# Shaping a nanobody against Defensin-like protein 242

The nanobody covers a helix and its flanking loops on Defensin-like protein 242 from Arabidopsis thaliana, a surface where phenylalanine, leucine and methionine lie among charged side chains.

Target sequence: HEEPKVAPTEELMFAPSNQPRYCRSRQVFDGSCTDRGTPRTTCFLDFLGARSASEMPKNCDCTPQPNNKRLCECSVICTDCCVKN

Starting nanobody: QVQLVESGGGLVQAGGSLRLSCAASGRTDSLPLFAWFRRAPGKEREFVAAIILSNGTTYYTDSVKGRFTISRDHAKNTVSLQMNSLRPEDTAVYYCAAISFDYETDLQDPSWGQGTRVTVSA

Predicted complex (target, then binder):
């Protein structure tokens, strides 16, 4: 763990960011983009229910798909999105 | 602006029941949904249940399905969470959230309550 080279007073003038990183995540669900109201609400709830999410998904979009499916794409914390085993 | 007040938390033995309430005041007429989240000690906040205000449709995380029921009281602006068959794993601070989608910035901007503590003893 390296100590910063910049003087602490300059860092204090710019509050450090503890904001989590968000990554786009895509997932397909059964049904229409309006099954739970608006397309954004539909995909927001889909992501909440399909994940043991620690934070709210953001900026959800819904795209209709063939065979009565919908593609949901939301911003999620990167550890929720992009690490698959 | 929405103000949320949770109530109904407490200590209960495993297998017991509690009913949480969330009273909302302020600008509630444009909200798309209410939700319950919980935070167990040492863990991250997790989704529990939601109700869509326009049509009353409900949604639950898998671990509470069949045990918890979210409902909207016909008394305006009150949302309840009936919790049955409680387990020690349900111990947490429970938060009510009012969720609106800001169309101008395309951001989701939830309003949170202060939380109500639920402790389930073995």
């Amino acid at each position: 763990h390296e100590e910063p080279k910049v003087a602490p007073t300059e860092e204090l003038m710019f509050a450090p960011s503890n904001q989590p990183r968000y990554c786009r995540s895509r997932q397909v669900f059964d049904g229409s983009c309006t099954d739970r109201g608006t397309p954004r609400t539909t995909c927001f709830l889909d992501f909440l229910g399909a994940r043991s999410a620690s934070e709210m998904p953001k900026n959800c979009d819904c795209t209709p798909q063939p065979n009565n499916k919908r593609l949901c794409e939301c911003s999620v914390i990167c550890t929720d999105c992009c690490v698959k085993n | 602006q929405v103000q949320l007040v949770e109530s109904g938390g407490g200590l209960v033995q495993a297998g017991g029941s509690l009913r949480l309430s969330c009273a909302a005041s302020g600008r509630t007429d444009s909200l798309p949904l209410f939700a319950w989240f919980r935070r167990a000690p040492g863990k991250e906040r997790e989704f529990v249940a939601a109700i869509i205000l326009s049509n009353g449709t409900t949604y639950y995380t898998d671990s509470v399905k069949g045990r918890f029921t979210i409902s909207r009281d016909h008394a305006k602006n009150t949302v309840s969470l009936q919790m049955n068959s409680l387990r020690p794993e349900d111990t947490a601070v429970y938060y009510c959230a009012a969720i609106s989608f800001d169309y101008e910035t395309d951001l989701q901007d939830p309003s949170w309550g202060q939380g109500t503590r639920v402790t389930v003893s073995a």

Numbering runs sequentially along each chain, without an antibody scheme. The target's helix presents Arg40, Thr41, Phe44, Leu45 and Leu48, while its loops supply Arg36, Met56 and Lys58.

Every structure and effect here comes from computational prediction, with nothing measured in a laboratory. Each variant is compared with the parent sequence, meaning the best design so far.

## Phe101→Asn and Asp106→His

What happens when the binder's CDR3 loop takes Phe101→Asn and Asp106→His?

Result: Predicted affinity falls. Originally, Phe101 rests against target Arg40, Thr41 and Phe44, and Asp106 forms a salt bridge with that arginine. The variant cannot be placed reliably, and neither swap can be blamed alone.

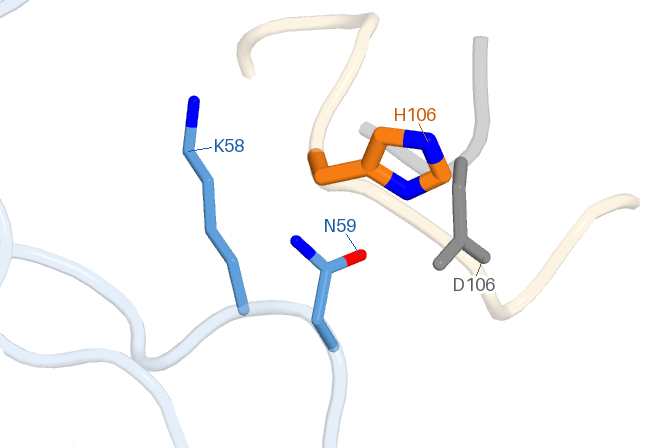
Asp106→His near target Lys58 and Asn59 (blue), with the old side chain gray, the new one orange and the old binder overlaid on the new pose. Throughout, dashed lines are the polar contacts of just the one model drawn; some don't hold up in repeat predictions, and the text doesn't count them.

## Asp106→Gly and Gln108→Trp

How does CDR3 respond to Asp106→Gly with Gln108→Trp?

Result: The pair is predicted to be deleterious. It removes the side chains that meet target Arg40 and Lys58, and the new arrangement is too uncertain to interpret.

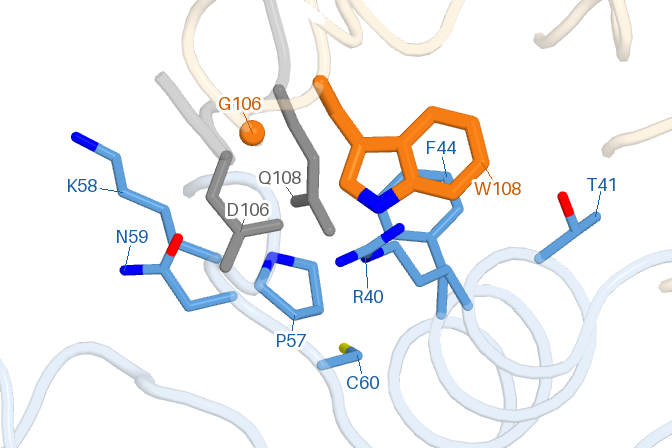
Gln108→Trp and Asp106→Gly near target Arg40, Phe44 and Lys58.

## Asp106→Glu

Does lengthening this CDR3 acid through Asp106→Glu matter?

Result: The swap is predicted to be neutral and is not kept. Glutamate loses the salt bridge to target Arg40 and finds no lasting partner. Binder Tyr103 now leans on that arginine, perhaps compensating.

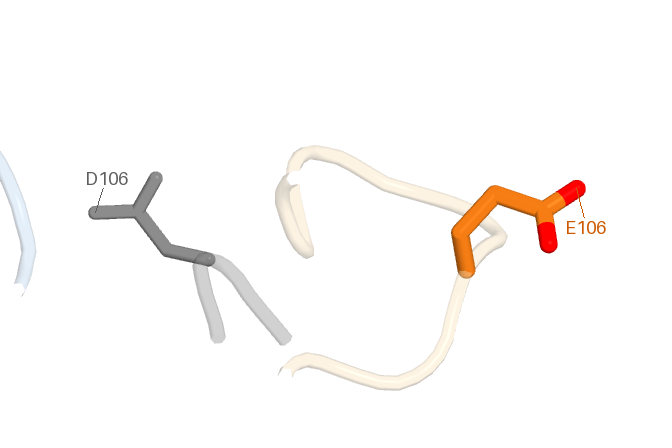
Asp106→Glu, with the old binder overlaid on the new pose and no target residue near enough to draw.

## Phe101→Tyr and Asp106→Gly

What if CDR3 combines Phe101→Tyr with Asp106→Gly?

Result: The combination is predicted to weaken binding. It adds a hydroxyl to the ring lying on the target's helix and removes the acid paired with target Arg40. Without a dependable pose, the cause stays open.

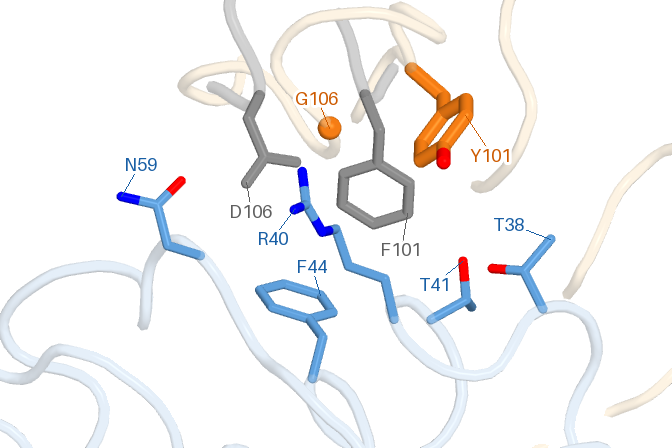
Phe101→Tyr and Asp106→Gly near target Arg40, Thr41 and Phe44.

## Leu33→Tyr

How does Leu33→Tyr fare in CDR1?

Result: It is predicted to be harmful. Leucine sits against target Phe44, and a larger, more polar ring may fit poorly there, though the variant's placement is uncertain.

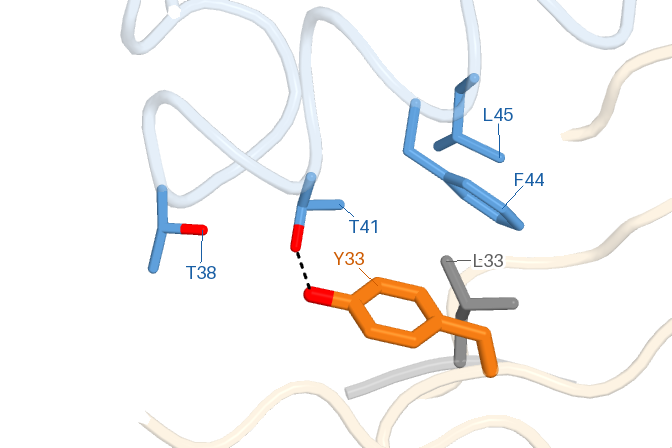
Leu33→Tyr beside target Thr41, Phe44 and Leu45.

## Ile99→Met

What does the flexible side chain of Ile99→Met do in CDR3?

Result: Predicted affinity holds about level, and isoleucine stays. Isoleucine touches target Phe44 and Met56, whereas methionine keeps only Phe44, which binder Leu33 releases. New backbone hydrogen bonds, from binder Arg45 to target Ser54 and binder Asp102 to target Arg40, may offset these losses.

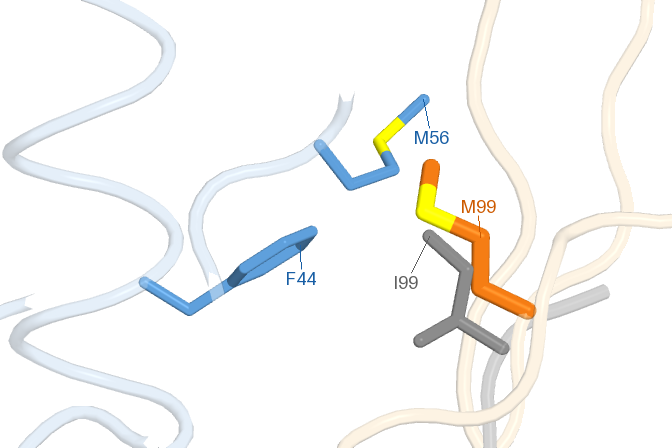
Ile99→Met beside target Phe44 and Met56.

## Ala97→Tyr

What follows from Ala97→Tyr at the base of CDR3?

Result: Predicted affinity falls. Alanine only grazes target Met56, yet the space around it may be too small for a ring. No trustworthy pose emerges to check this.

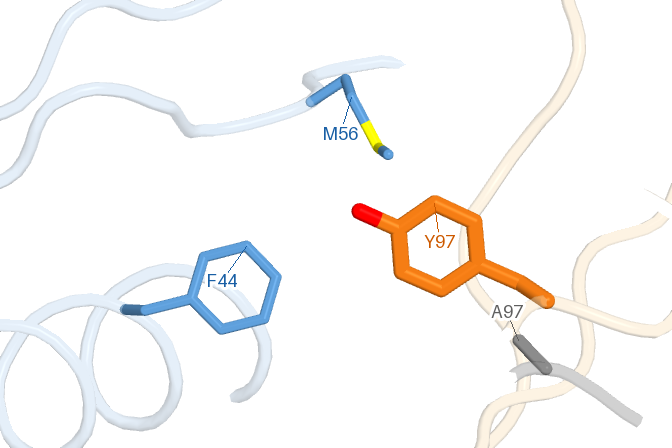
Ala97→Tyr near target Phe44 and Met56.

## Asp106→Gly and Gln108→Phe

How do Asp106→Gly and Gln108→Phe behave together in CDR3?

Result: They are predicted to be harmless but bring no clear gain, so neither is retained. Gly106 gives up the salt bridge and merely brushes target Asn59. Position 108 turns from target Lys58 to Arg40, Thr41 and Phe44, while binder Leu33 and Phe101 lose Phe44. Since the earlier tryptophan pairing is predicted to be deleterious, phenylalanine appears the better-suited ring.

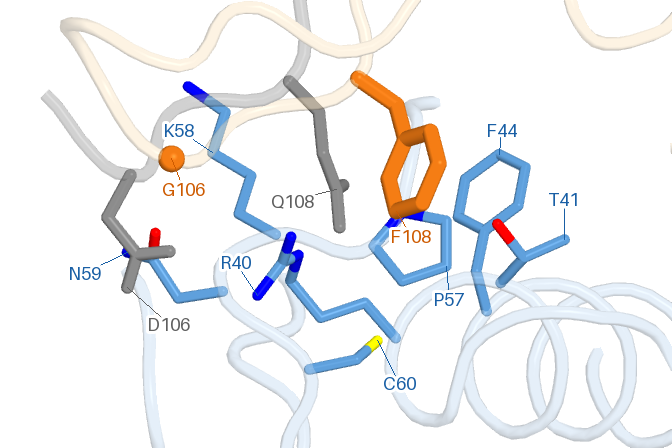
Gln108→Phe and Asp106→Gly near target Arg40, Thr41, Phe44 and Asn59.

## Gln108→Arg

What does the positive charge of Gln108→Arg do in CDR3?

Result: The predicted effect is neutral, and glutamine remains. The pose shifts, with arginine keeping target Lys58, reaching Pro20 and Ile77, and hydrogen bonding to Tyr22. Repulsion from the lysine and lost packing at target Leu48 and Met56 may cancel those gains.

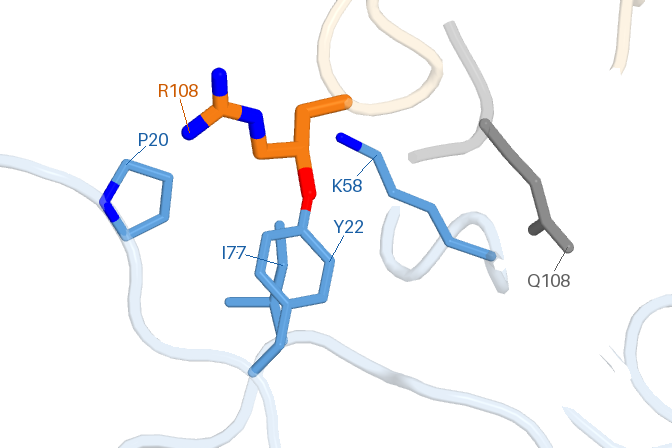
Gln108→Arg among target Pro20, Tyr22, Lys58 and Ile77, with the old binder overlaid on the new pose.

## Leu33→Ala and Gln108→Phe

What if Leu33→Ala in CDR1 accompanies Gln108→Phe in CDR3?

Result: This variant is predicted to weaken binding. The original residues touch target Phe44 and Lys58 respectively, but their replacements cannot be located with confidence. Trimming leucine may leave a hydrophobic gap, although that swap is never tested alone.

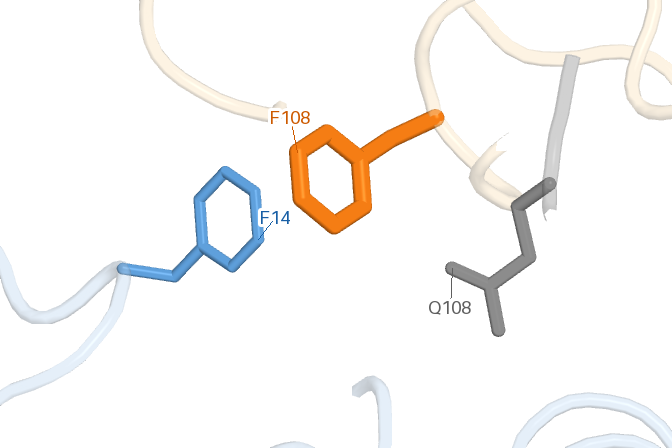
Gln108→Phe near target Phe14, with the old binder overlaid on the new pose.

## Ile52→Val

Does removing one carbon from CDR2 through Ile52→Val matter?

Result: Predicted affinity rises, and this variant replaces the starting design as the parent sequence. Isoleucine contacts target Arg36 and Leu45, whereas valine meets Thr41. The smaller branch may sit more comfortably against the helix, but the contacts alone do not explain the gain.

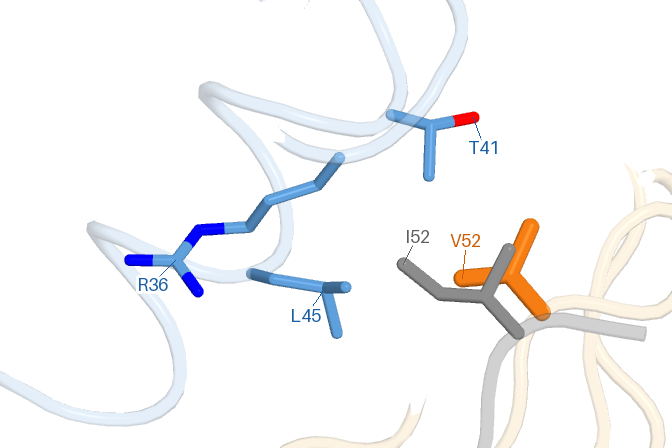
Ile52→Val near target Arg36, Thr41 and Leu45.

## Leu53→Pro and Gln108→Phe

What comes of Leu53→Pro in CDR2 with Gln108→Phe in CDR3?

Result: The pair is predicted to be beneficial, and both join Val52 in the parent sequence. Position 108 leaves target Lys58 to cover Arg40, Thr41 and Phe44, taking the last two from binder Phe101. An aromatic ring plausibly suits that patch. Position 53 has no persistent target contact before or after, but proline may stiffen CDR2, so the credit cannot be divided.

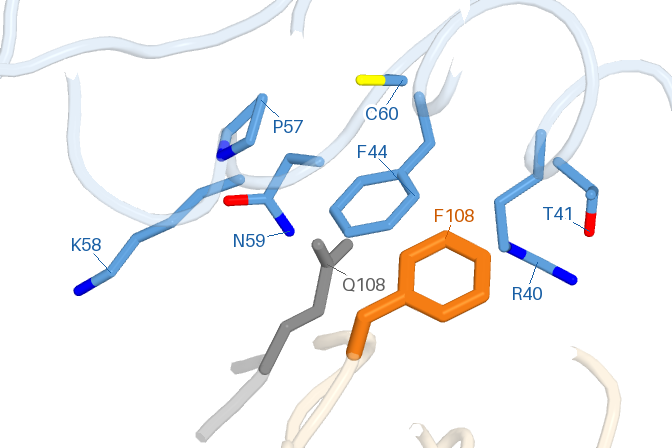
Gln108→Phe beside target Arg40, Thr41 and Phe44.

## Phe108→Trp

How does enlarging this CDR3 ring through Phe108→Trp turn out?

Result: It is predicted to be deleterious. Tryptophan covers the same target Arg40, Thr41 and Phe44, but binder Leu33 loses Thr41. The extra bulk may disturb neighbouring packing without reaching new partners.

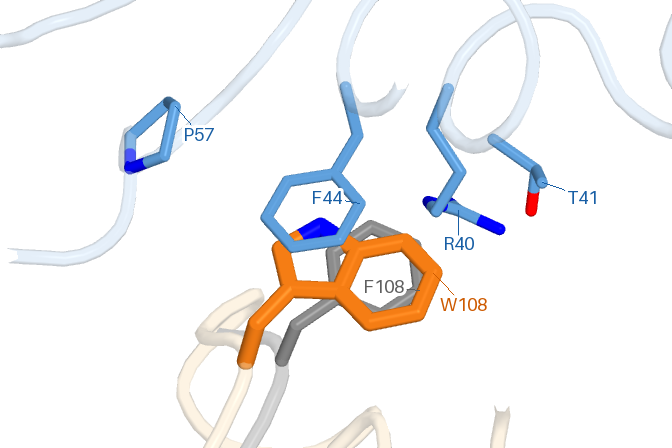
Phe108→Trp beside target Arg40, Thr41, Phe44 and Pro57.

## Phe101→Tyr and Phe108→Trp

What if two CDR3 rings change, with Phe101→Tyr and Phe108→Trp?

Result: Predicted affinity falls. Both positions keep their partners, and Tyr101 adds a hydrogen bond to target Arg40. However, binder Asp106 loses its salt bridge and binder Thr57 leaves target Arg36, which may outweigh new hydrogen bonds here and from the framework.

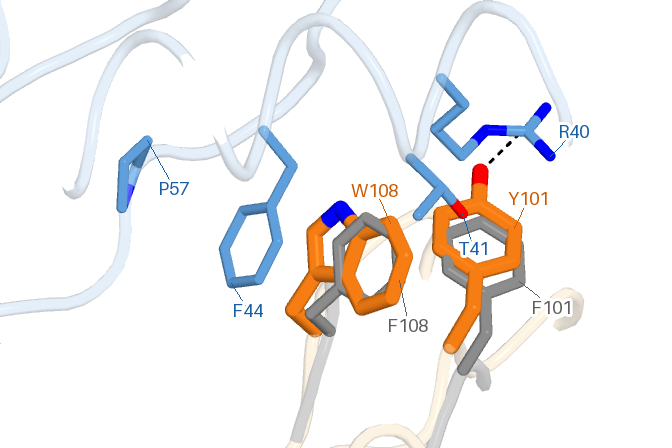
Phe108→Trp and Phe101→Tyr near target Arg40, Thr41 and Phe44.

## Asp106→Gly

What does Asp106→Gly do by itself in CDR3?

Result: It is predicted to be harmful. In this parent sequence, aspartate pairs with target Arg40 and hydrogen bonds to target Asn59. Glycine manages only a backbone bond to Asn59, suggesting that the acid helps anchor the loop in this setting.

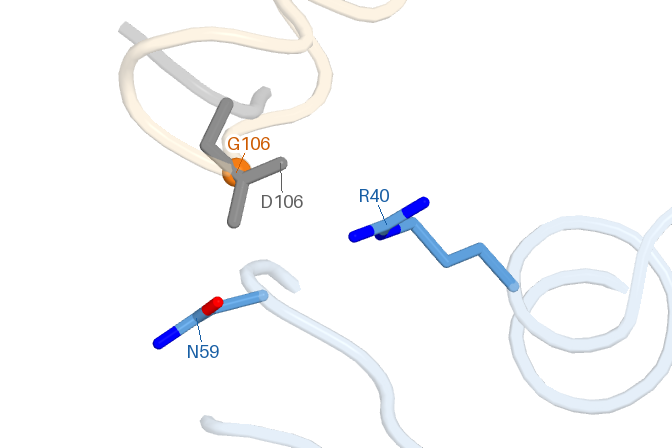
Asp106→Gly near target Arg40 and Asn59.

## Tyr59→Glu and Phe101→Tyr

How does Tyr59→Glu in CDR2 combine with Phe101→Tyr in CDR3?

Result: Together they are predicted to strengthen binding, and both enter the parent sequence. Glu59 turns tyrosine's packing against target Arg36 into a salt bridge while still touching Leu45 and Gly49. Tyr101 stays against target Arg40 and adds a hydrogen bond. Each arginine gains an oxygen partner, a plausible reason for the gain, though neither swap is isolated.

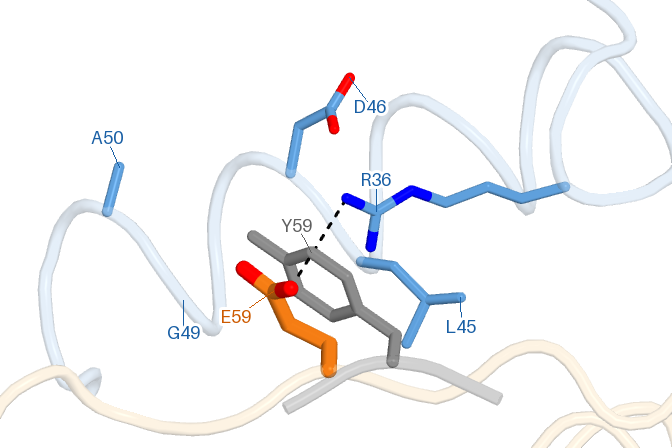
Tyr59→Glu near target Arg36, Leu45 and Gly49.

## Tyr101→Gln

What happens when Tyr101→Gln trades this CDR3 ring for an amide?

Result: Predicted affinity falls, so tyrosine stays. Glutamine loses both the packing and the hydrogen bond to target Arg40, and binder Leu33 leaves target Phe44. Polarity alone seems insufficient without a ring for the arginine to rest on.

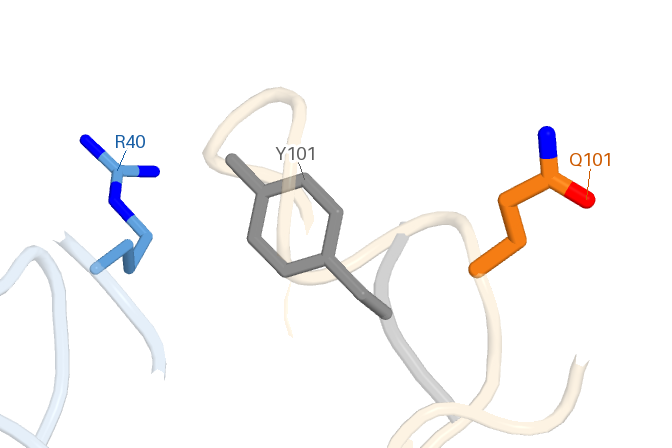
Tyr101→Gln near target Arg40.

## The resulting design

The best design carries Ile52→Val, Leu53→Pro, Tyr59→Glu, Phe101→Tyr and Gln108→Phe. It is predicted to bind far better than the start, with moderate confidence in the modelled interface.

Final sequence: QVQLVESGGGLVQAGGSLRLSCAASGRTDSLPLFAWFRRAPGKEREFVAAIVPSNGTTEYTDSVKGRFTISRDHAKNTVSLQMNSLRPEDTAVYYCAAISYDYETDLFDPSWGQGTRVTVSA

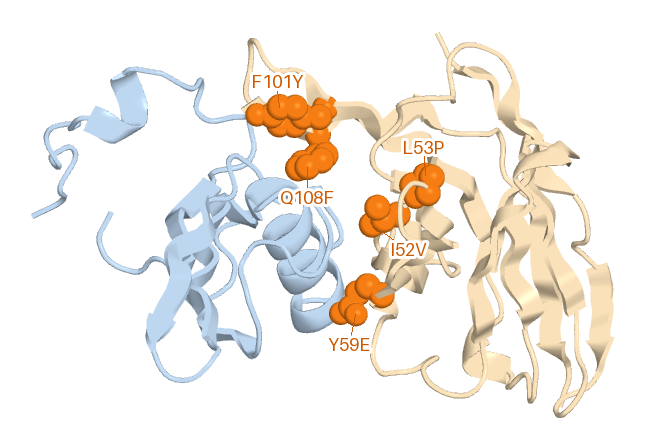
The final complex, with the target pale blue, the binder pale orange and side chains that differ from the start as orange spheres.

## What this target wants

The predictions favor hydrophobic cover for target Phe44, Leu45, Leu48 and Met56, supplied by binder Leu33, Phe37, Phe47, Ile99, Phe108, Pro110 and Trp112. In CDR2 they prefer valine to isoleucine at 52, while Pro53 is supported only as part of a pair.

The target's arginines appear to want complementary partners: an acid at binder position 59 for Arg36, and an aromatic ring at 101 plus aspartate at 106 for Arg40.

On the binder, the predictions argue against tyrosine at 33 or 97, tryptophan at 108 and losing the ring at 101. Glycine at 106 is also best avoided, being at most neutral in combination and predicted to be harmful alone.